User: How does an antibody grip a surface that mixes acidic and basic side chains with exposed backbone and a few hydrophobic groups? This site spans loops and helices of a putative bacterial pterin-4-alpha-carbinolamine dehydratase.

Target: MASELAQKECIPCKGGVPPLKGKELSILLEKLGNGWKVIDEHHLEKEYTFPNFRQALDFTIRAGELAEAQFHHPDIYLAWGKVKLTIWTHKINGLTESDFVWAAKADQEREKL

Starting antibody Fv: VH: QVQLQESGPGLVKPSETLSLTCTVSGFTDDDYYLHWVRQAPGKGLEWLGVIPSDGETKYNTPFTSRLTISVDTSKNQFSLKLSSVTAADTAVYYCARTDMDNNTHWGQGTLVTVSS VL: EIVLTQSPDFQSVTPKEKVTITCRASQSINSSLHWYQQKPDQSPKLLIKHASTLLSGIPSRFSGSGSGTDFTLTINSLEAEDAATYYCQQKYSRILTFGQGTKLEIK

In silico complex, binder last:
Amino acid sequence: MASELAQKECIPCKGGVPPLKGKELSILLEKLGNGWKVIDEHHLEKEYTFPNFRQALDFTIRAGELAEAQFHHPDIYLAWGKVKLTIWTHKINGLTESDFVWAAKADQEREKL
Amino acid sequence: QVQLQESGPGLVKPSETLSLTCTVSGFTDDDYYLHWVRQAPGKGLEWLGVIPSDGETKYNTPFTSRLTISVDTSKNQFSLKLSSVTAADTAVYYCARTDMDNNTHWGQGTLVTVSS
Amino acid sequence: EIVLTQSPDFQSVTPKEKVTITCRASQSINSSLHWYQQKPDQSPKLLIKHASTLLSGIPSRFSGSGSGTDFTLTINSLEAEDAATYYCQQKYSRILTFGQGTKLEIK
Repeated sequence: MASELAQKECIPCKGGVPPLKGKELSILLEKLGNGWKVIDEHHLEKEYTFPNFRQALDFTIRAGELAEAQFHHPDIYLAWGKVKLTIWTHKINGLTESDFVWAAKADQEREKL
Repeated sequence: QVQLQESGPGLVKPSETLSLTCTVSGFTDDDYYLHWVRQAPGKGLEWLGVIPSDGETKYNTPFTSRLTISVDTSKNQFSLKLSSVTAADTAVYYCARTDMDNNTHWGQGTLVTVSS
Repeated sequence: EIVLTQSPDFQSVTPKEKVTITCRASQSINSSLHWYQQKPDQSPKLLIKHASTLLSGIPSRFSGSGSGTDFTLTINSLEAEDAATYYCQQKYSRILTFGQGTKLEIK
């Protein structure tokens, strides 16, 4: 389920299409799982915890590199022992499948640590 | 079914600009990446750059000063311009389209020879 | 930034033998490694995606394995039609990075 999402590729949105809502979001969120939440049918959010600041920083760097590799970028909040990732598709001010693909890939980067 | 066709002059003089067009048909989604890839005779595949459907174009580092990739969405046409060409730019040029499911559709390729 | 290095560059192989081609990535690309076959005067043809997923219509003698940085394409019983150049390609990033290629010939 989540591994299927992580195998896909983030694709930029052309715009002019409605964001995902309702049942579509629920289906993708269920596939993604792993503690991610959909907020206001607008963005995905997950908080990761770590023993110290160094490990949180290392994960922040991996999330940033993933964003550059996929041409798809989250907001990253870094604090001592904590990283919160927030992602949506800015062009349509809402969620696309690419946001879920990115989130699944981010979980794989966490597992590497 | 997605089809891609490269077109443009087969012969270009040294120091001039190589200009190619890729026409894409048969696709049903609006989101994609278009890549230009080339292959010199007897050599391997060399990625030149990518234009995402609405994102920032990215070029392979050696080509950043010479290469321009653009899109005309009204015609479903993608263009490559490579300036200041030399014999080293002689190659078969391919366009390729990738999607979210890791499918890649290749054009047939067009040979461009750089010669006086 | 991701560099793919194939080995060997060239291999001459007797029919029905097992062929192994390797691809090494300069950094972890998870399982985002794909294998292409290219015959003379043809566009590349995708054989395997995600390191090990064989595409429909590709003979079962082809298989792929690996994750992270080390990947292998295997042809278990080589046939004459398998003479071609083989490329690995990564899609961990949105950039199409290719290995340098491995040319297979039949003895």

Expert: It has to cover the hydrophobic groups while finding partners for the polar atoms it buries. The structures and binding outcomes here are all computer predictions, not measurements. Each mutant is built on and compared with the reference, the best design so far. Numbering runs sequentially along each chain.

User: What happens with heavy-chain D99Y and N102T?

Expert: Heavy-chain D99 grazes target E9 and I11, while N102 hydrogen-bonds to the target's Q7 backbone and rests against its E9. Computed binding goes down, so the reference stays. The mutant has no reliable pose, and neither replacement can be blamed alone.

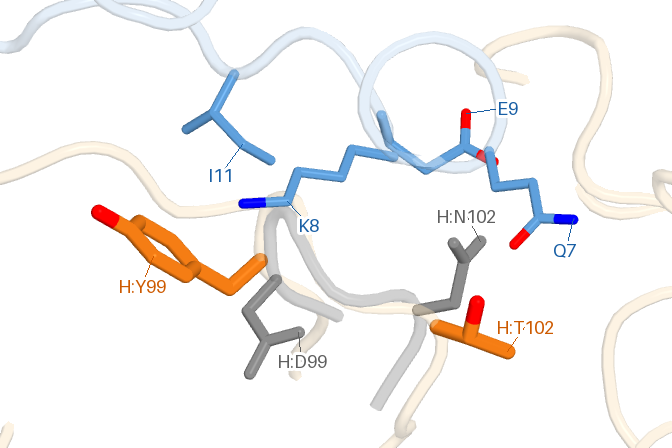
Heavy-chain D99Y and N102T are overlaid on the reference pose near target Q7, E9 and I11, with old side chains gray, new ones orange and target residues blue. Only one of the repeated predictions is pictured each time, with dashes for its possible hydrogen bonds; some don't hold up in repeat predictions, and the text doesn't count them.

User: What about heavy-chain K58R?

Expert: The lysine lies against target F71. This replacement is predicted to be very damaging here and is dropped. With no dependable pose, the contacts offer no explanation.

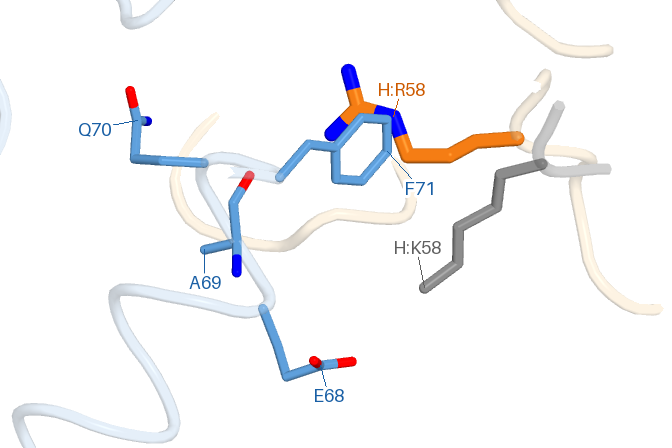
Heavy-chain K58R is overlaid on the reference pose beside target E68, A69 and F71.

User: And heavy-chain N102S?

Expert: This replaces the asparagine that meets target Q7 and E9. Computed binding goes up, making this the reference. Serine hydrogen-bonds to target E9, so a short hydroxyl side chain may suit that glutamate better than the amide does.

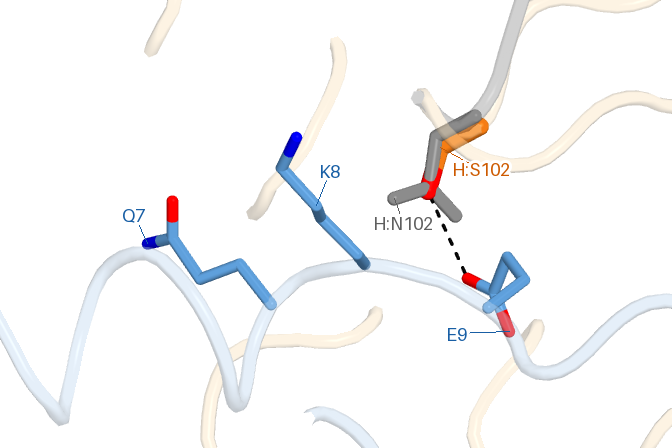
Heavy-chain N102S is shown with target Q7, K8 and E9.

User: How does heavy-chain E56R with light-chain S93G fare?

Expert: The glutamate has no stable target contact, and the serine touches target A69. The mutant comes out far ahead in the prediction and becomes the reference. The arginine meets target F71, displacing contacts from heavy-chain Y33, V50 and K58, while the glycine forms a backbone-to-backbone hydrogen bond with target A69. Removing a side chain may let the loop approach more closely, but the two contributions cannot be separated.

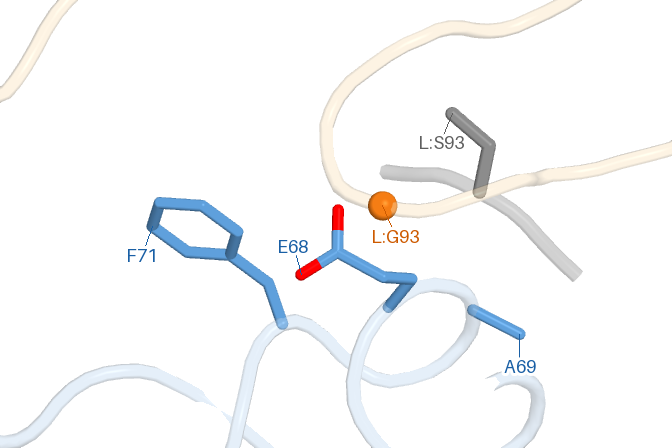
Light-chain S93G is shown near target E68, A69 and F71, with the old binder overlaid on the new pose.

User: What does heavy-chain D54R do?

Expert: The aspartate rests on target P12. Computed binding goes down sharply, and the reference holds. Arginine lies against target K14, and heavy-chain S53 loses its hydrogen bond to the target's P12 backbone. A long cation probably fits poorly beside that lysine.

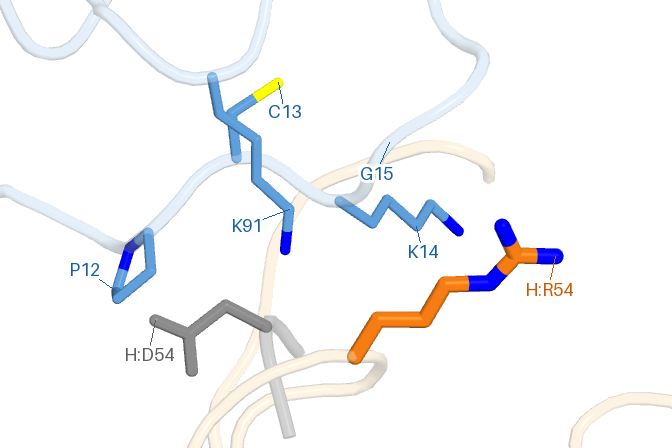
Heavy-chain D54R is shown with target P12, K14 and K91.

User: And heavy-chain D101N with light-chain L55V and R94K?

Expert: The aspartate forms a salt bridge with target K8, the leucine has no lasting contact, and the arginine touches target F71. The combination is predicted to be advantageous, and all three carry forward. The new lysine pairs with target E68, the asparagine only brushes target K8, and the valine remains unengaged. One salt bridge is traded for another, but no single replacement can take the credit.

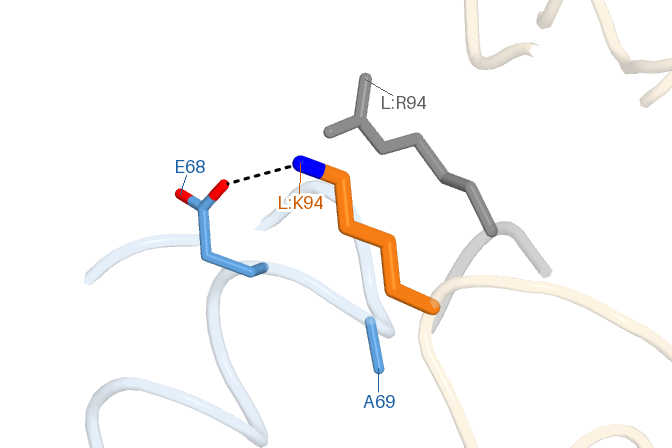
Light-chain R94K is shown near target E68 and A69, with the old binder overlaid on the new pose.

User: What if light-chain K94R puts the arginine back?

Expert: That removes the lysine paired with target E68. Computed binding is about level, so lysine stays. Arginine finds no stable contact, which suggests that this salt bridge is not the main source of the preceding gain.

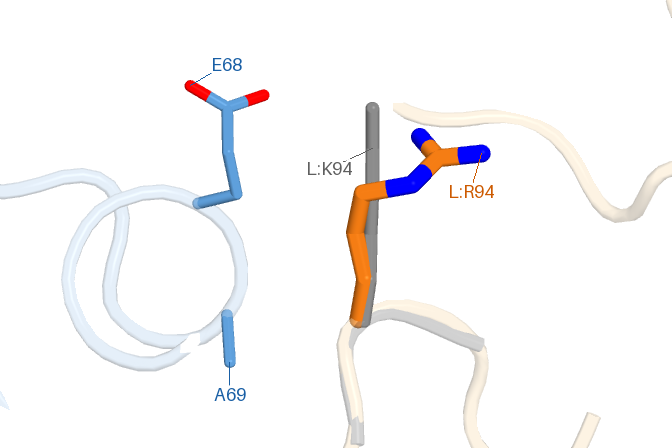
Light-chain K94R is shown beside target E68 and A69.

User: How does heavy-chain K58R behave in this reference?

Expert: The lysine now hydrogen-bonds to the target's A69 backbone and touches its F71. The mutant comes out ahead in the prediction and is adopted. Arginine keeps the ring contact and bonds to the target's E68 backbone instead. Since the same replacement fares badly in the starting design, its value apparently depends on the surrounding residues.

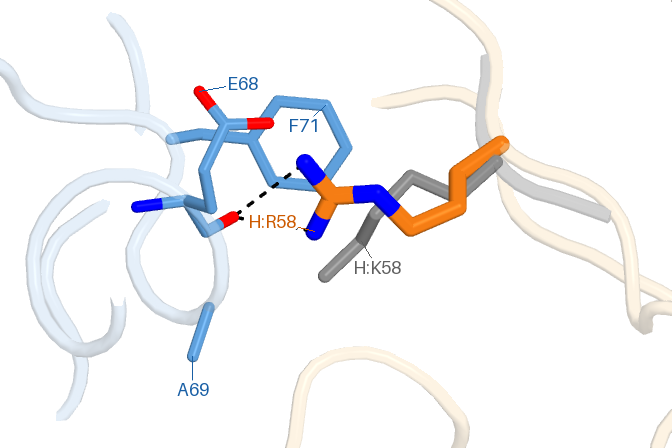
Heavy-chain K58R is shown with target E68, A69 and F71.

User: What about heavy-chain T28Y and D31W?

Expert: The threonine has no regular partner, while the aspartate touches target I11 and hydrogen-bonds to the target's K14 backbone. The pair is predicted to be tolerated, without displacing the reference. Tyrosine stays unengaged, tryptophan covers target I11, C13 and T96, and heavy-chain D30 gains a salt bridge with target K14. These gains may just offset the lost hydrogen bond and losses elsewhere.

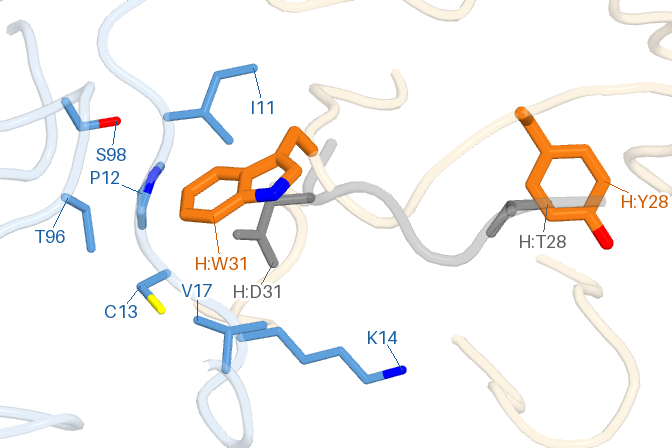
Heavy-chain T28Y and D31W are shown with target I11, C13, K14 and T96.

User: And light-chain S28E?

Expert: The serine hydrogen-bonds to target K112. Computed binding hardly moves, and serine stays. Glutamate rests against that lysine without a salt bridge, so the opposite charge seems to add little.

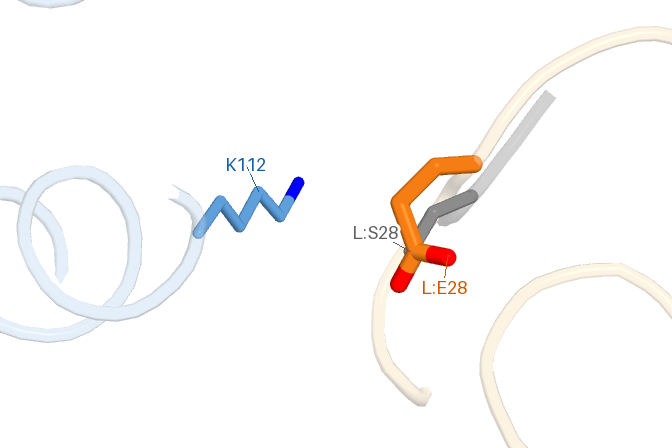
Light-chain S28E is shown beside target K112.

User: What does heavy-chain D31F do?

Expert: It replaces the aspartate that contacts target I11 and K14. The mutant comes out behind in the prediction and is set aside. Phenylalanine reaches target I11, C13, V17 and T96, but that broader packing apparently fails to repay the lost backbone hydrogen bond.

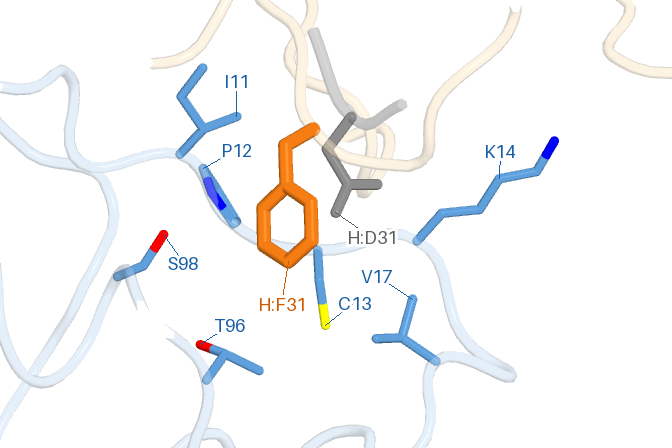
Heavy-chain D31F is shown with target I11, C13, V17 and T96.

User: How about heavy-chain D31I with light-chain Y92E and K94M?

Expert: Besides that same aspartate, this replaces a tyrosine hydrogen-bonded to target E109 and K112, and the lysine paired with target E68. Computed binding goes down steeply, so none is kept. Isoleucine touches target I11, glutamate grazes target A69, and methionine meets target F71. Losing polar bonds at all three positions is a plausible cause, though their shares are unknown.

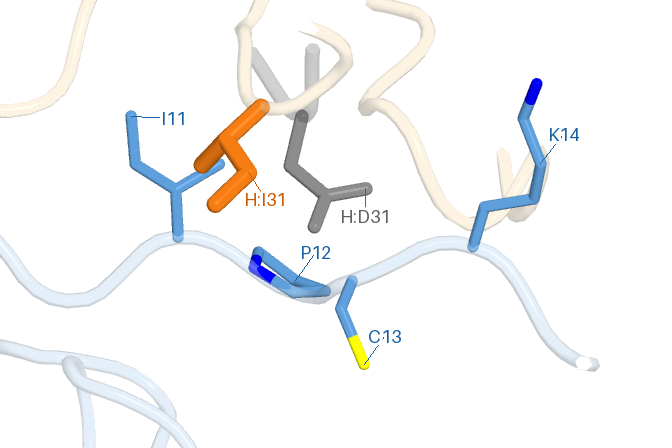
Heavy-chain D31I is shown with target I11, P12, C13 and K14.

User: And heavy-chain Y33L with light-chain K91Y and Y92R?

Expert: Heavy-chain Y33 hydrogen-bonds to the target's C10 backbone and nestles among its C10, I11, P12 and F71. Light-chain K91 pairs with target E9, and light-chain Y92 bonds to target E109 and K112. The combination is predicted to be severely damaging and is discarded. No trustworthy pose emerges, so the loss of those contacts is only a likely explanation.

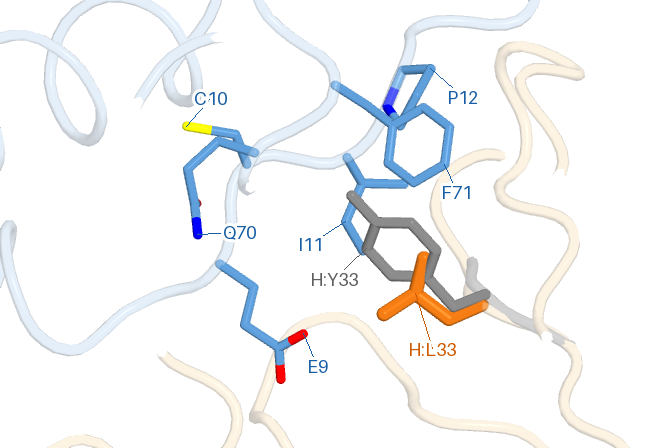
Heavy-chain Y33L is overlaid on the reference pose near target C10, I11, P12 and F71.

User: What happens with heavy-chain D54S?

Expert: The aspartate still sits against target P12. The mutant comes out about even in the prediction, leaving the reference unchanged. Serine hydrogen-bonds to the backbone of target P12, C13 and K14, while heavy-chain S53 and R56 lose their bonds to the target backbone. The exchanges may cancel.

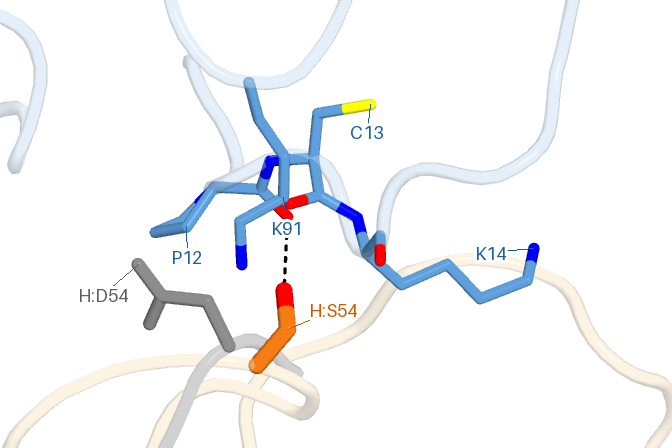
Heavy-chain D54S is shown with target P12, C13 and K14.

User: What about light-chain G93W?

Expert: The glycine now only skims target A69. This mutant falls far behind in the prediction, so glycine stays. Tryptophan contacts target E65, A69 and E109, but light-chain Y92 loses its bond to target K112, and heavy-chain V50 and R56 lose contacts with target F71. The bulky ring probably shifts the interface.

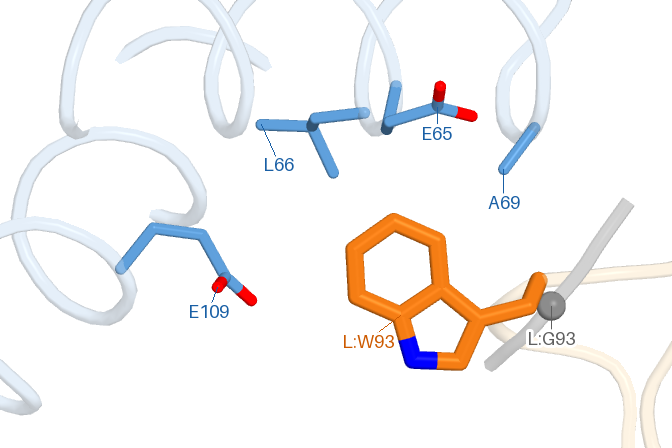
Light-chain G93W is shown with target E65, A69 and E109.

User: And heavy-chain R56L with light-chain K91R?

Expert: Heavy-chain R56 hydrogen-bonds to the target's F71 backbone, and light-chain K91 forms a salt bridge with target E9. Computed binding goes down, and the reference stands. The salt bridge survives, whereas leucine scarcely reaches target F71. The missing hydrogen bond is a reasonable suspect, although neither replacement is isolated.

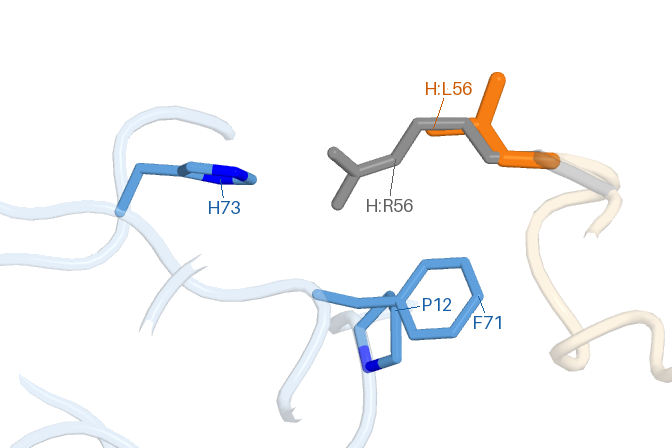
Heavy-chain R56L is shown with target P12, F71 and H73.

User: How does heavy-chain S53M with light-chain K94R fare?

Expert: The serine bonds to the target's P12 backbone and touches its K14, while the lysine pairs with target E68. The pair is predicted to be tolerated but is not carried forward. Methionine brushes target K14 and arginine leans on target E68, suggesting that both original polar bonds are dispensable.

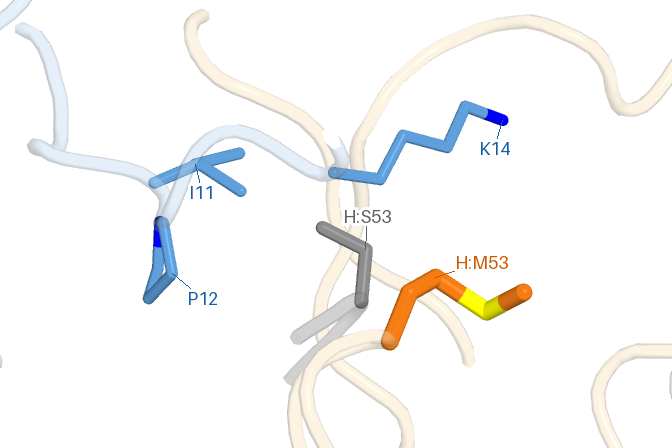
Heavy-chain S53M is shown with target I11, P12 and K14.

User: What does heavy-chain D31M do?

Expert: Again, the aspartate touches target I11 and bonds to the target's K14 backbone. The replacement is predicted to be damaging and is dropped. Methionine keeps only the contact with target I11. As with phenylalanine, the hydrogen bond seems to go uncompensated, whereas the tryptophan mutant gains a neighboring salt bridge.

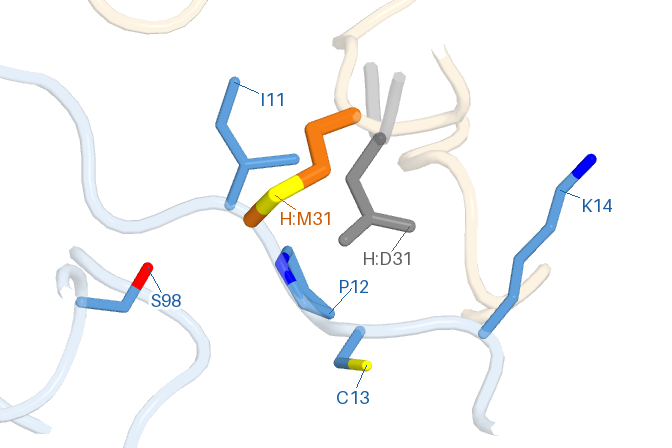
Heavy-chain D31M is shown with target I11, C13 and K14.

User: Which design is best overall?

Expert: It carries heavy-chain E56R, K58R, D101N and N102S with light-chain L55V, S93G and R94K. It comes out far ahead of the start in the prediction, with a confidently modelled interface.

Its sequence: VH: QVQLQESGPGLVKPSETLSLTCTVSGFTDDDYYLHWVRQAPGKGLEWLGVIPSDGRTRYNTPFTSRLTISVDTSKNQFSLKLSSVTAADTAVYYCARTDMNSNTHWGQGTLVTVSS VL: EIVLTQSPDFQSVTPKEKVTITCRASQSINSSLHWYQQKPDQSPKLLIKHASTLVSGIPSRFSGSGSGTDFTLTINSLEAEDAATYYCQQKYGKILTFGQGTKLEIK

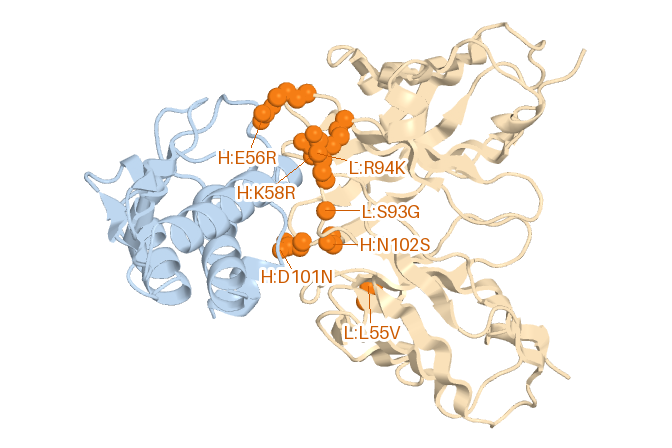
The whole complex shows the target in pale blue and the binder in pale orange, with side chains that differ from the start as orange spheres.

User: So what does this target want from a binder?

Expert: The predictions favor hydrophobic packing edged with hydrogen bonds to the target backbone. Aromatic heavy-chain Y33, with heavy-chain V50, P52 and M100, covers target I11, P12 and F71. Arginines at heavy-chain 56 and 58 reach the backbone of target F71 and E68, though the latter arginine helps only in the altered background.

Around that core, they favor aspartate at heavy-chain 31, a short polar residue at heavy-chain 54, and glycine at light-chain 93. Serine at heavy-chain 102 and a cation at light-chain 91 meet target E9, while light-chain N30 and Y92 supply hydrogen bonds to the target helix bearing Q108, E109 and K112. Light-chain 94 accepts lysine or arginine.

They disfavor arginine at heavy-chain 54, a bulky ring at light-chain 93, and trading hydrogen bonds for hydrophobic contact alone, as at heavy-chain 31.